# Binder mutations against a Schistosoma margrebowiei DUF6451 domain-containing protein

The target is a DUF6451 domain-containing protein from Schistosoma margrebowiei.

Target sequence: MENVESFTYLGSIIDEQGGSDADVKARIGKASTAFLQLKNIWNSKQLSTNIKVRIFNTNVKAVLLYRAETWRTTTTTIKKVQVFINSCLRKILNIHWPDTISNSLLWERTNQLPAEEEIRKRR

Starting minibinder: DLEAALERIDEPMREAERNPGGITELLAAFVNLYARHRGGSKQLKSLLTATLETFREVFEDDDDDDDDDDEARYRRRLKRRAERLAERAQ

Backbone model:
Amino acid sequence: MENVESFTYLGSIIDEQGGSDADVKARIGKASTAFLQLKNIWNSKQLSTNIKVRIFNTNVKAVLLYRAETWRTTTTTIKKVQVFINSCLRKILNIHWPDTISNSLLWERTNQLPAEEEIRKRR
Amino acid sequence: DLEAALERIDEPMREAERNPGGITELLAAFVNLYARHRGGSKQLKSLLTATLETFREVFEDDDDDDDDDDEARYRRRLKRRAERLAERAQ
Repeated sequence: MENVESFTYLGSIIDEQGGSDADVKARIGKASTAFLQLKNIWNSKQLSTNIKVRIFNTNVKAVLLYRAETWRTTTTTIKKVQVFINSCLRKILNIHWPDTISNSLLWERTNQLPAEEEIRKRR
Repeated sequence: DLEAALERIDEPMREAERNPGGITELLAAFVNLYARHRGGSKQLKSLLTATLETFREVFEDDDDDDDDDDEARYRRRLKRRAERLAERAQ
């Protein structure tokens, strides 16, 4: 029991590197700041949606998913990341109620993979 | 035309999407693009600034980096040039 408790305690620390809500929340915060800094890009009528999505991938999603291959993510953590990405993509596409679309269609239109797959392929 | 100018950096953008280390080449591309289009584009300035912040985030984990080889020196020089342009560019 004692070795299991000690290993579990240490393993919990290691797993928090990959699955810690605090680490993921910090990344979401930094990515959110980056997204807001680029508001004049998202609001531009000169830039195509394709270009906006690519800027999102390089300047927002890169911050969000930096070193995500070291994460031990849970389903809840992946969902939080996915919710943030979807929110940004809908703003880029200028999609507002009542003109909602499914997540599958959103990803198809923006050439995005589900967040779980994005994280998995980084490993 | 802004979109045409951004199309010119397609390859650095693809590299940065695939590999976060590619942000260095993207920052270099934005530095060069902004310098060439000194018409005062606020969008290019915003892109340069945001890319610089992303660059800082990607290399934040290496702030105690003892790897003072040519790439590290290049990154520091590029960062300094980008900071100068973002502050005083026209």

All structures and outcomes here are computed predictions, not measurements.

## L2→V + R14→P + E57→Q

How do these mutations in binder helices 1 and 3 affect the starting design?

Result: Predicted binding is much weaker, and no reliable pose emerges. Originally, L2 packs against target L47, R14 sits near the like-charged target R54, and E57 forms a salt bridge with target K30. Proline may disrupt helix 1, though its effect is not isolated. The starting design remains the current lead.

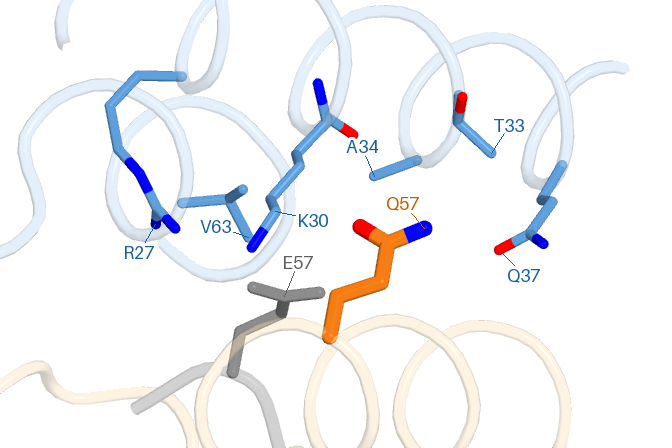
E57→Q near target K30, with the old side chain gray, the new one orange and target residues blue. Here and below, any dashes link polar atoms that lie close in one sampled model; some don't hold up in repeat predictions, and the text doesn't count them.

## T49→V + V58→L

What follows from two aliphatic replacements in helix 3?

Result: The variant is predicted to bind more tightly and becomes the current lead. Like valine, L58 packs on target Y66 and makes a backbone hydrogen bond to it, but may cover the ring better. Position 49 makes no lasting contact either way. Binder E17 gains a hydrogen bond to target N57.

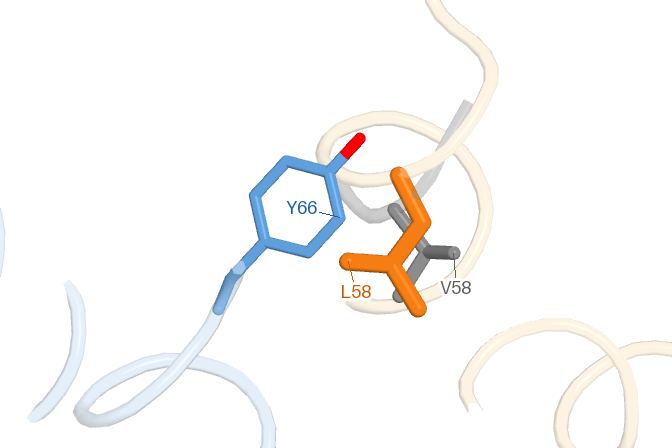
V58→L beside target Y66.

## D10→Q + L47→N

What happens with amides at these helix 1 and helix 3 positions?

Result: Computed binding goes down sharply, and the pose becomes uncertain. Glutamine lacks the charge for D10's salt bridge with target R54, while polar asparagine replaces a leucine resting on target I41 and I55. Either change could be responsible. Neither is kept.

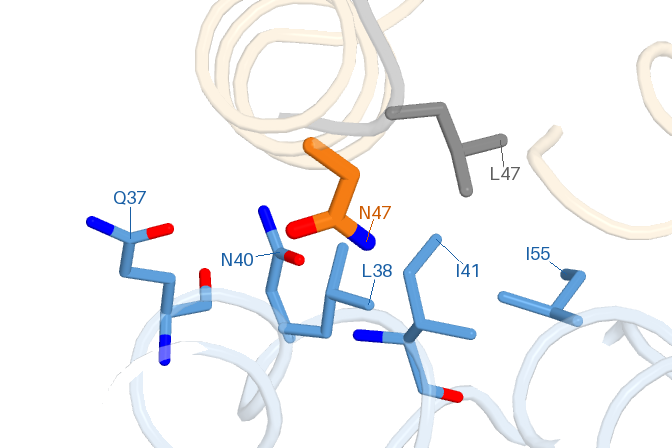
L47→N near target I41 and I55, with the variant overlaid on the earlier pose.

## E3→Q + E60→A + D61→E

How does changing acids in helix 1 and the loop after helix 3 play out?

Result: Predicted binding is stronger, making this the current lead. Q3 keeps a hydrogen bond to target S48, adds one to its backbone, and shifts its packing from target I51 to L47 and S48. E61 forms a salt bridge with target R67, probably through its longer reach. Position 60 stays off the interface. Binder L6 now packs on target L47 and I51, while M13 leaves target I55.

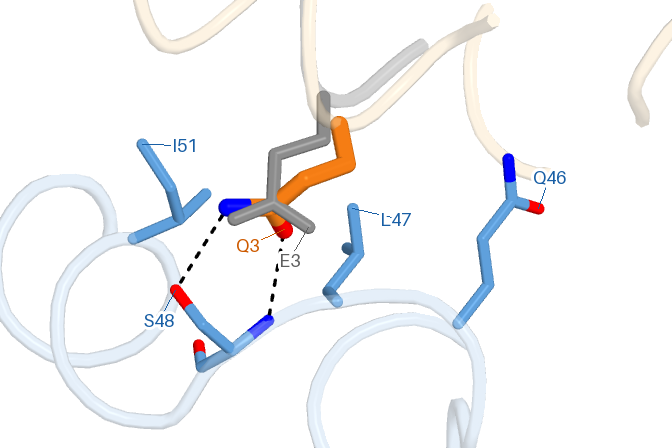
E3→Q near target L47, S48 and I51.

## E17→M + K42→H + E57→L

What if two helical glutamates become hydrophobic and K42 becomes histidine?

Result: This variant is predicted to bind worse and is dropped. M17 packs on target N57 and A62 but loses the R54 salt bridge and N57 hydrogen bond. L57 trades salt bridges with target R27 and K30 for packing on V63. H42 gains a hydrogen bond to target N40, apparently too little to compensate.

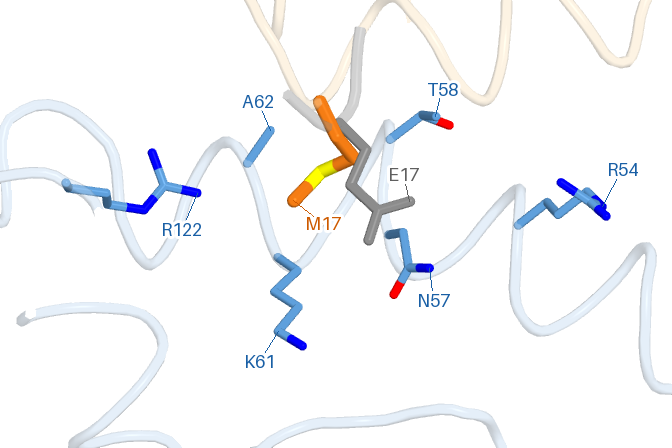
E17→M near target R54, N57 and A62.

## D1→K + F30→P + Q43→E

What do mutations at the N-terminus and in helices 2 and 3 do?

Result: The variant is predicted to bind far more weakly and is discarded. K1 loses a hydrogen bond to target Q46. E43 keeps one to target S44 but loses the one to N40's backbone, which needs a donor such as glutamine's amide. Position 30 has no steady target contact, yet proline could distort helix 2.

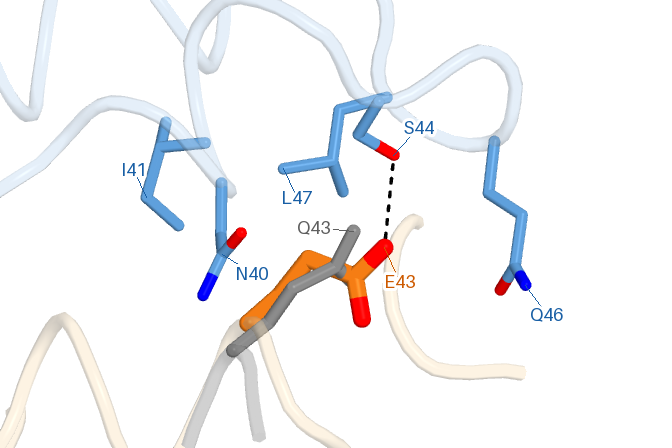
Q43→E near target N40, I41 and S44.

## E17→D + Q43→R + E57→D

How does the binder fare with two shorter acids and an arginine in helix 3?

Result: Predicted binding is far weaker, with no dependable pose, so the current lead stays. Its E17 reaches target R54 and N57, Q43 meets N40, I41 and S44, and E57 pairs with R27 and K30. Aspartate keeps the charge but may lack the reach, although the cause is unresolved.

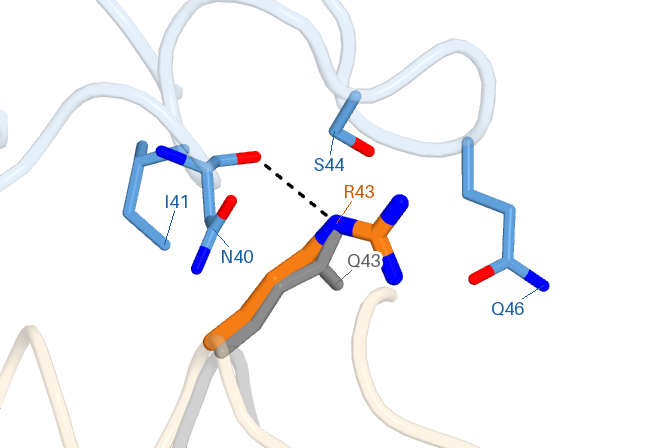
Q43→R near target N40, I41 and S44.

## D1→N + R14→L

What comes of removing charges at the N-terminus and in helix 1?

Result: Computed binding barely moves, and the current lead is retained. L14 still packs on target R54, without arginine's like charge, while N1 loses the hydrogen bond to target Q46. Both effects may be small, or they may cancel.

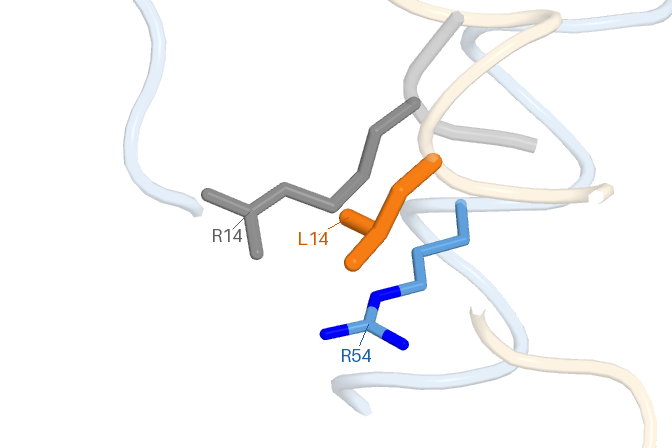
R14→L beside target R54.

## A16→L + K42→F + L58→E

What happens with two bulky hydrophobic residues and an acid late in helix 3?

Result: Computed binding drops steeply, and the variant is set aside. L16 still packs on target T58, and F42 only grazes target N40. E58 stays against target Y66 but loses its backbone hydrogen bond, and a carboxylate probably suits that ring poorly. Binder Q43 also loses its bond to target N40's backbone.

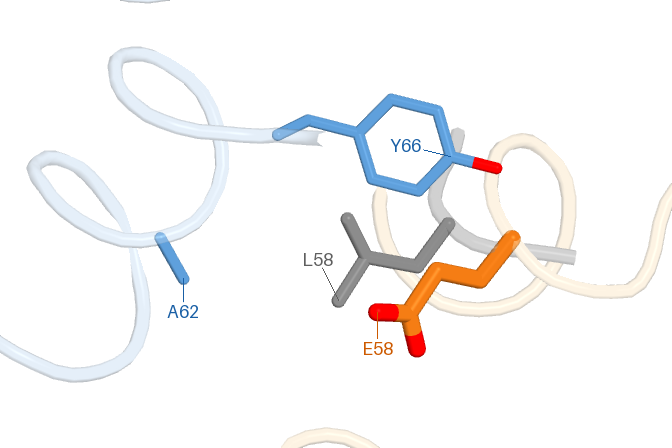
L58→E near target A62 and Y66.

## R14→N + A16→I + S46→D

How do two helix 1 mutations combine with an acid in helix 3?

Result: The variant is predicted to bind much worse and is not kept. N14 hydrogen-bonds to target R54, and D46 preserves serine's bond to target N40. However, I16 hardly reaches target T58, and binder E17 loses its R54 salt bridge. Branched isoleucine and asparagine both favor helices less than the residues they replace, which may unsettle helix 1.

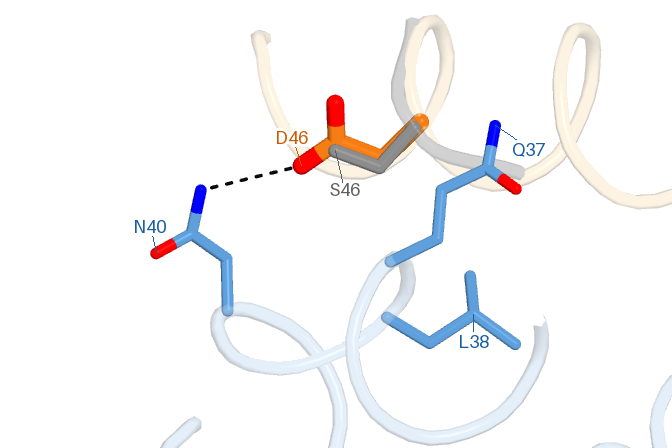
S46→D near target Q37, L38 and N40.

## E61→D + E87→R

What follows from shortening a loop acid and reversing a helix 4 charge?

Result: Predicted binding is essentially unchanged, so the current lead stands. D61 loses the salt bridge with target R67, suggesting that this pairing contributes little. Position 87 has no lasting target contact in either form.

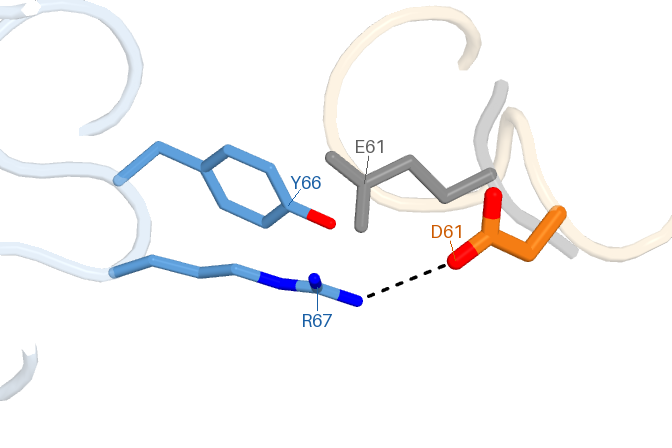
E61→D near target Y66 and R67.

## M13→S + E57→D

What do shorter side chains in helices 1 and 3 do?

Result: Predicted binding is much weaker, and both mutations are dropped. D57 keeps the salt bridges with target R27 and K30, whereas S13 gives up methionine's packing on target R54. Binder R14's packing and E17's salt bridge with R54 also disappear, making the smaller residue at 13 the likelier cause.

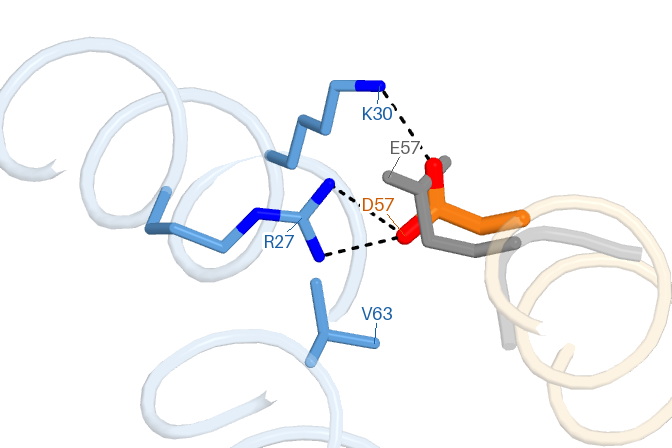
E57→D near target R27, K30 and V63.

## L2→F + L58→F

How do aromatic rings in helices 1 and 3 compare with leucines?

Result: The variant is predicted to bind about as well, and the leucines stay. F2 still packs on target L47, and F58 on target Y66, though without the backbone hydrogen bond. Nearby contacts are both gained and lost. These sites seem to accept either hydrophobic shape.

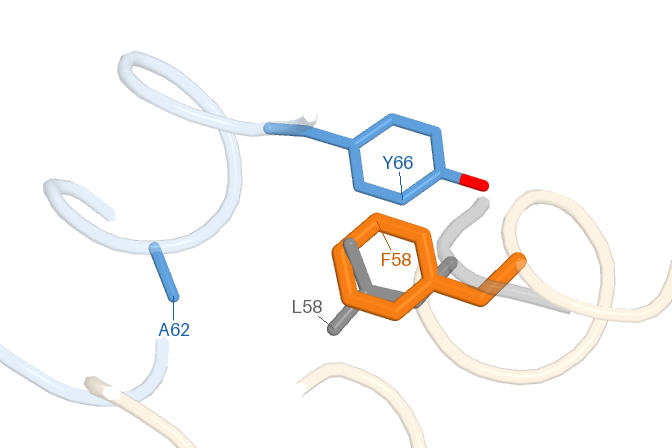
L58→F near target A62 and Y66.

## Q43→R + E57→M

What happens when helix 3 gains an arginine and loses an acid?

Result: Computed binding holds steady, leaving the current lead in place. R43, also a donor, keeps the hydrogen bond to target N40's backbone, though not the one to S44. M57 exchanges its salt bridges for packing on target V63 and Y66. Those bridges thus appear replaceable, which points toward position 17 in the earlier variants that changed both glutamates.

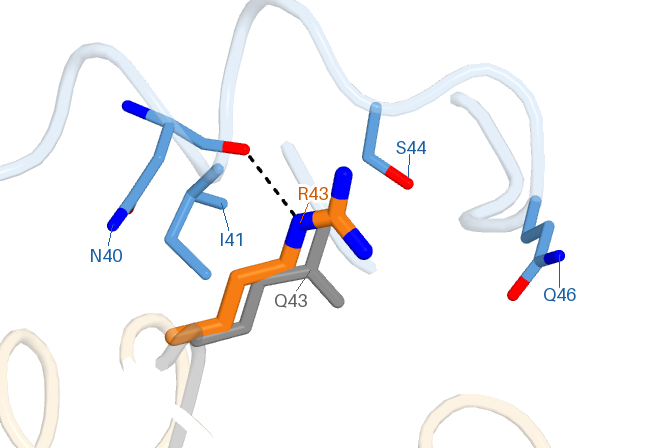
Q43→R beside target N40, I41 and S44.

## R38→G + L47→I + T51→M

How does a loop glycine combine with two hydrophobic replacements in helix 3?

Result: This variant is predicted to bind better and becomes the current lead. Like leucine, I47 packs on target I41 and I55. M51 hydrogen-bonds to target N59 through its backbone, replacing threonine's side-chain bond. Position 38 makes no steady contact before or after. The contacts do not clearly explain the gain.

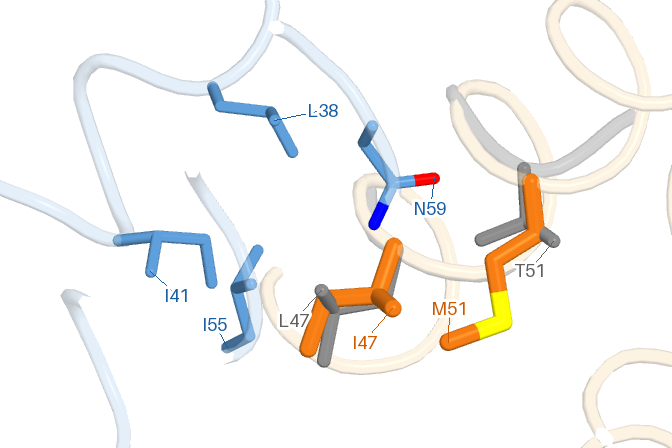
L47→I and T51→M near target L38, I41, I55 and N59.

## D1→Q + L2→D + Q3→Y

What does changing the binder's first three residues do?

Result: Computed binding goes down a long way, and the variant is discarded. D2 abandons target L47, a hydrophobic partner poorly suited to an acid. Y3 loses the hydrogen bonds to target S48 and only brushes it. Position 1 has no steady contact either way, so the cost probably lies at 2 or 3.

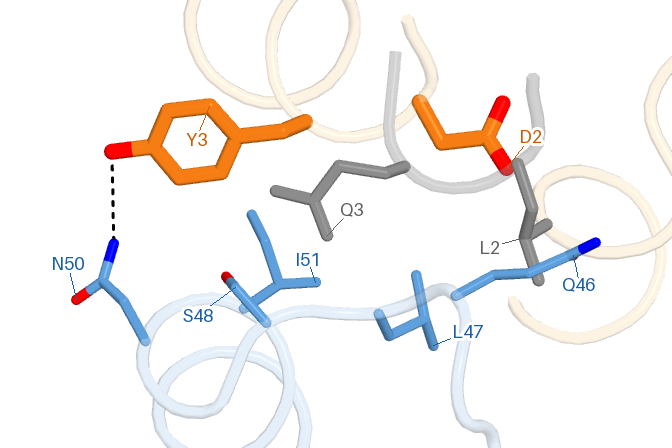
Q3→Y and L2→D near target L47, S48 and I51.

## M51→H + E57→D + L58→F

How do these three helix 3 mutations combine?

Result: Predicted binding is about the same, and the current lead remains. H51 adds a side-chain hydrogen bond to target N59, while binder T54 loses its bond to that residue's backbone. D57 keeps the salt bridges with target R27 and K30, and F58 packs on target A62 and Y66. The exchanges may balance out.

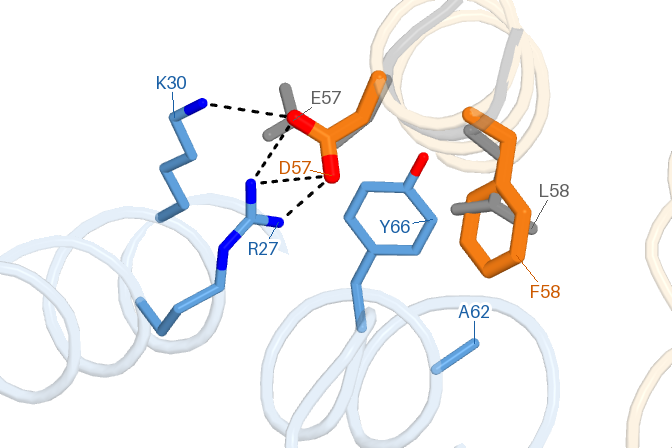
E57→D and L58→F near target R27, K30, A62 and Y66.

## D1→H + L6→Y + E17→A

What comes of mutating the N-terminus and two sites along helix 1?

Result: The variant is predicted to bind far more weakly, lacks a trustworthy pose and is dropped. Tyrosine may crowd target L47 and I51, where L6 packs, and alanine cannot reproduce E17's polar bonds with target R54 and N57. D1 has no steady contact to lose.

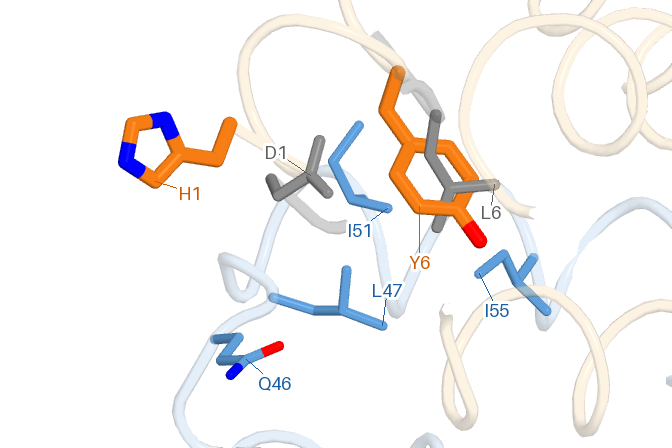
L6→Y and D1→H near target Q46, L47, I51 and I55.

## What the predictions favor

The best design carries E3→Q + R38→G + L47→I + T49→V + T51→M + V58→L + E60→A + D61→E. It is predicted to bind far more tightly than the start, with a confidently modelled interface.

Final sequence: DLQAALERIDEPMREAERNPGGITELLAAFVNLYARHGGGSKQLKSILVAMLETFRELFAEDDDDDDDDDEARYRRRLKRRAERLAERAQ

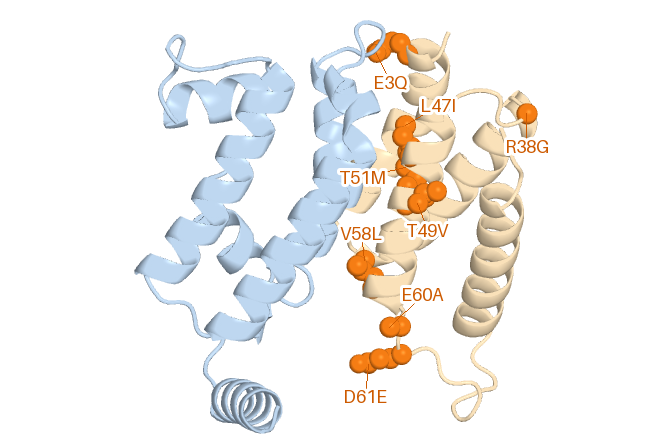
The final complex, with the target pale blue, the binder pale orange and side chains that differ from the start as orange spheres.

Because mutations come in groups, individual preferences are inferences. In binder helix 1, the predictions favor surrounding target R54 with acids at 10 and 17 and methionine at 13. Every variant that replaces E17 has weaker predicted binding. Hydrophobic residues at 2 and 6 cover target L47 and I51, while Q3 hydrogen-bonds to target S48.

In helix 3, they favor a hydrogen-bond donor at 43 for target N40's backbone, an aliphatic residue at 47 against target I41 and I55, and leucine or phenylalanine at 58 against target Y66. Position 51 accepts methionine or histidine beside target N59, and the salt bridges from 57 and 61 appear negotiable.

The predictions argue against prolines within helices, acids or asparagine at the hydrophobic contacts, bulky rings at 3 and 6, and shorter side chains at 13 and 17.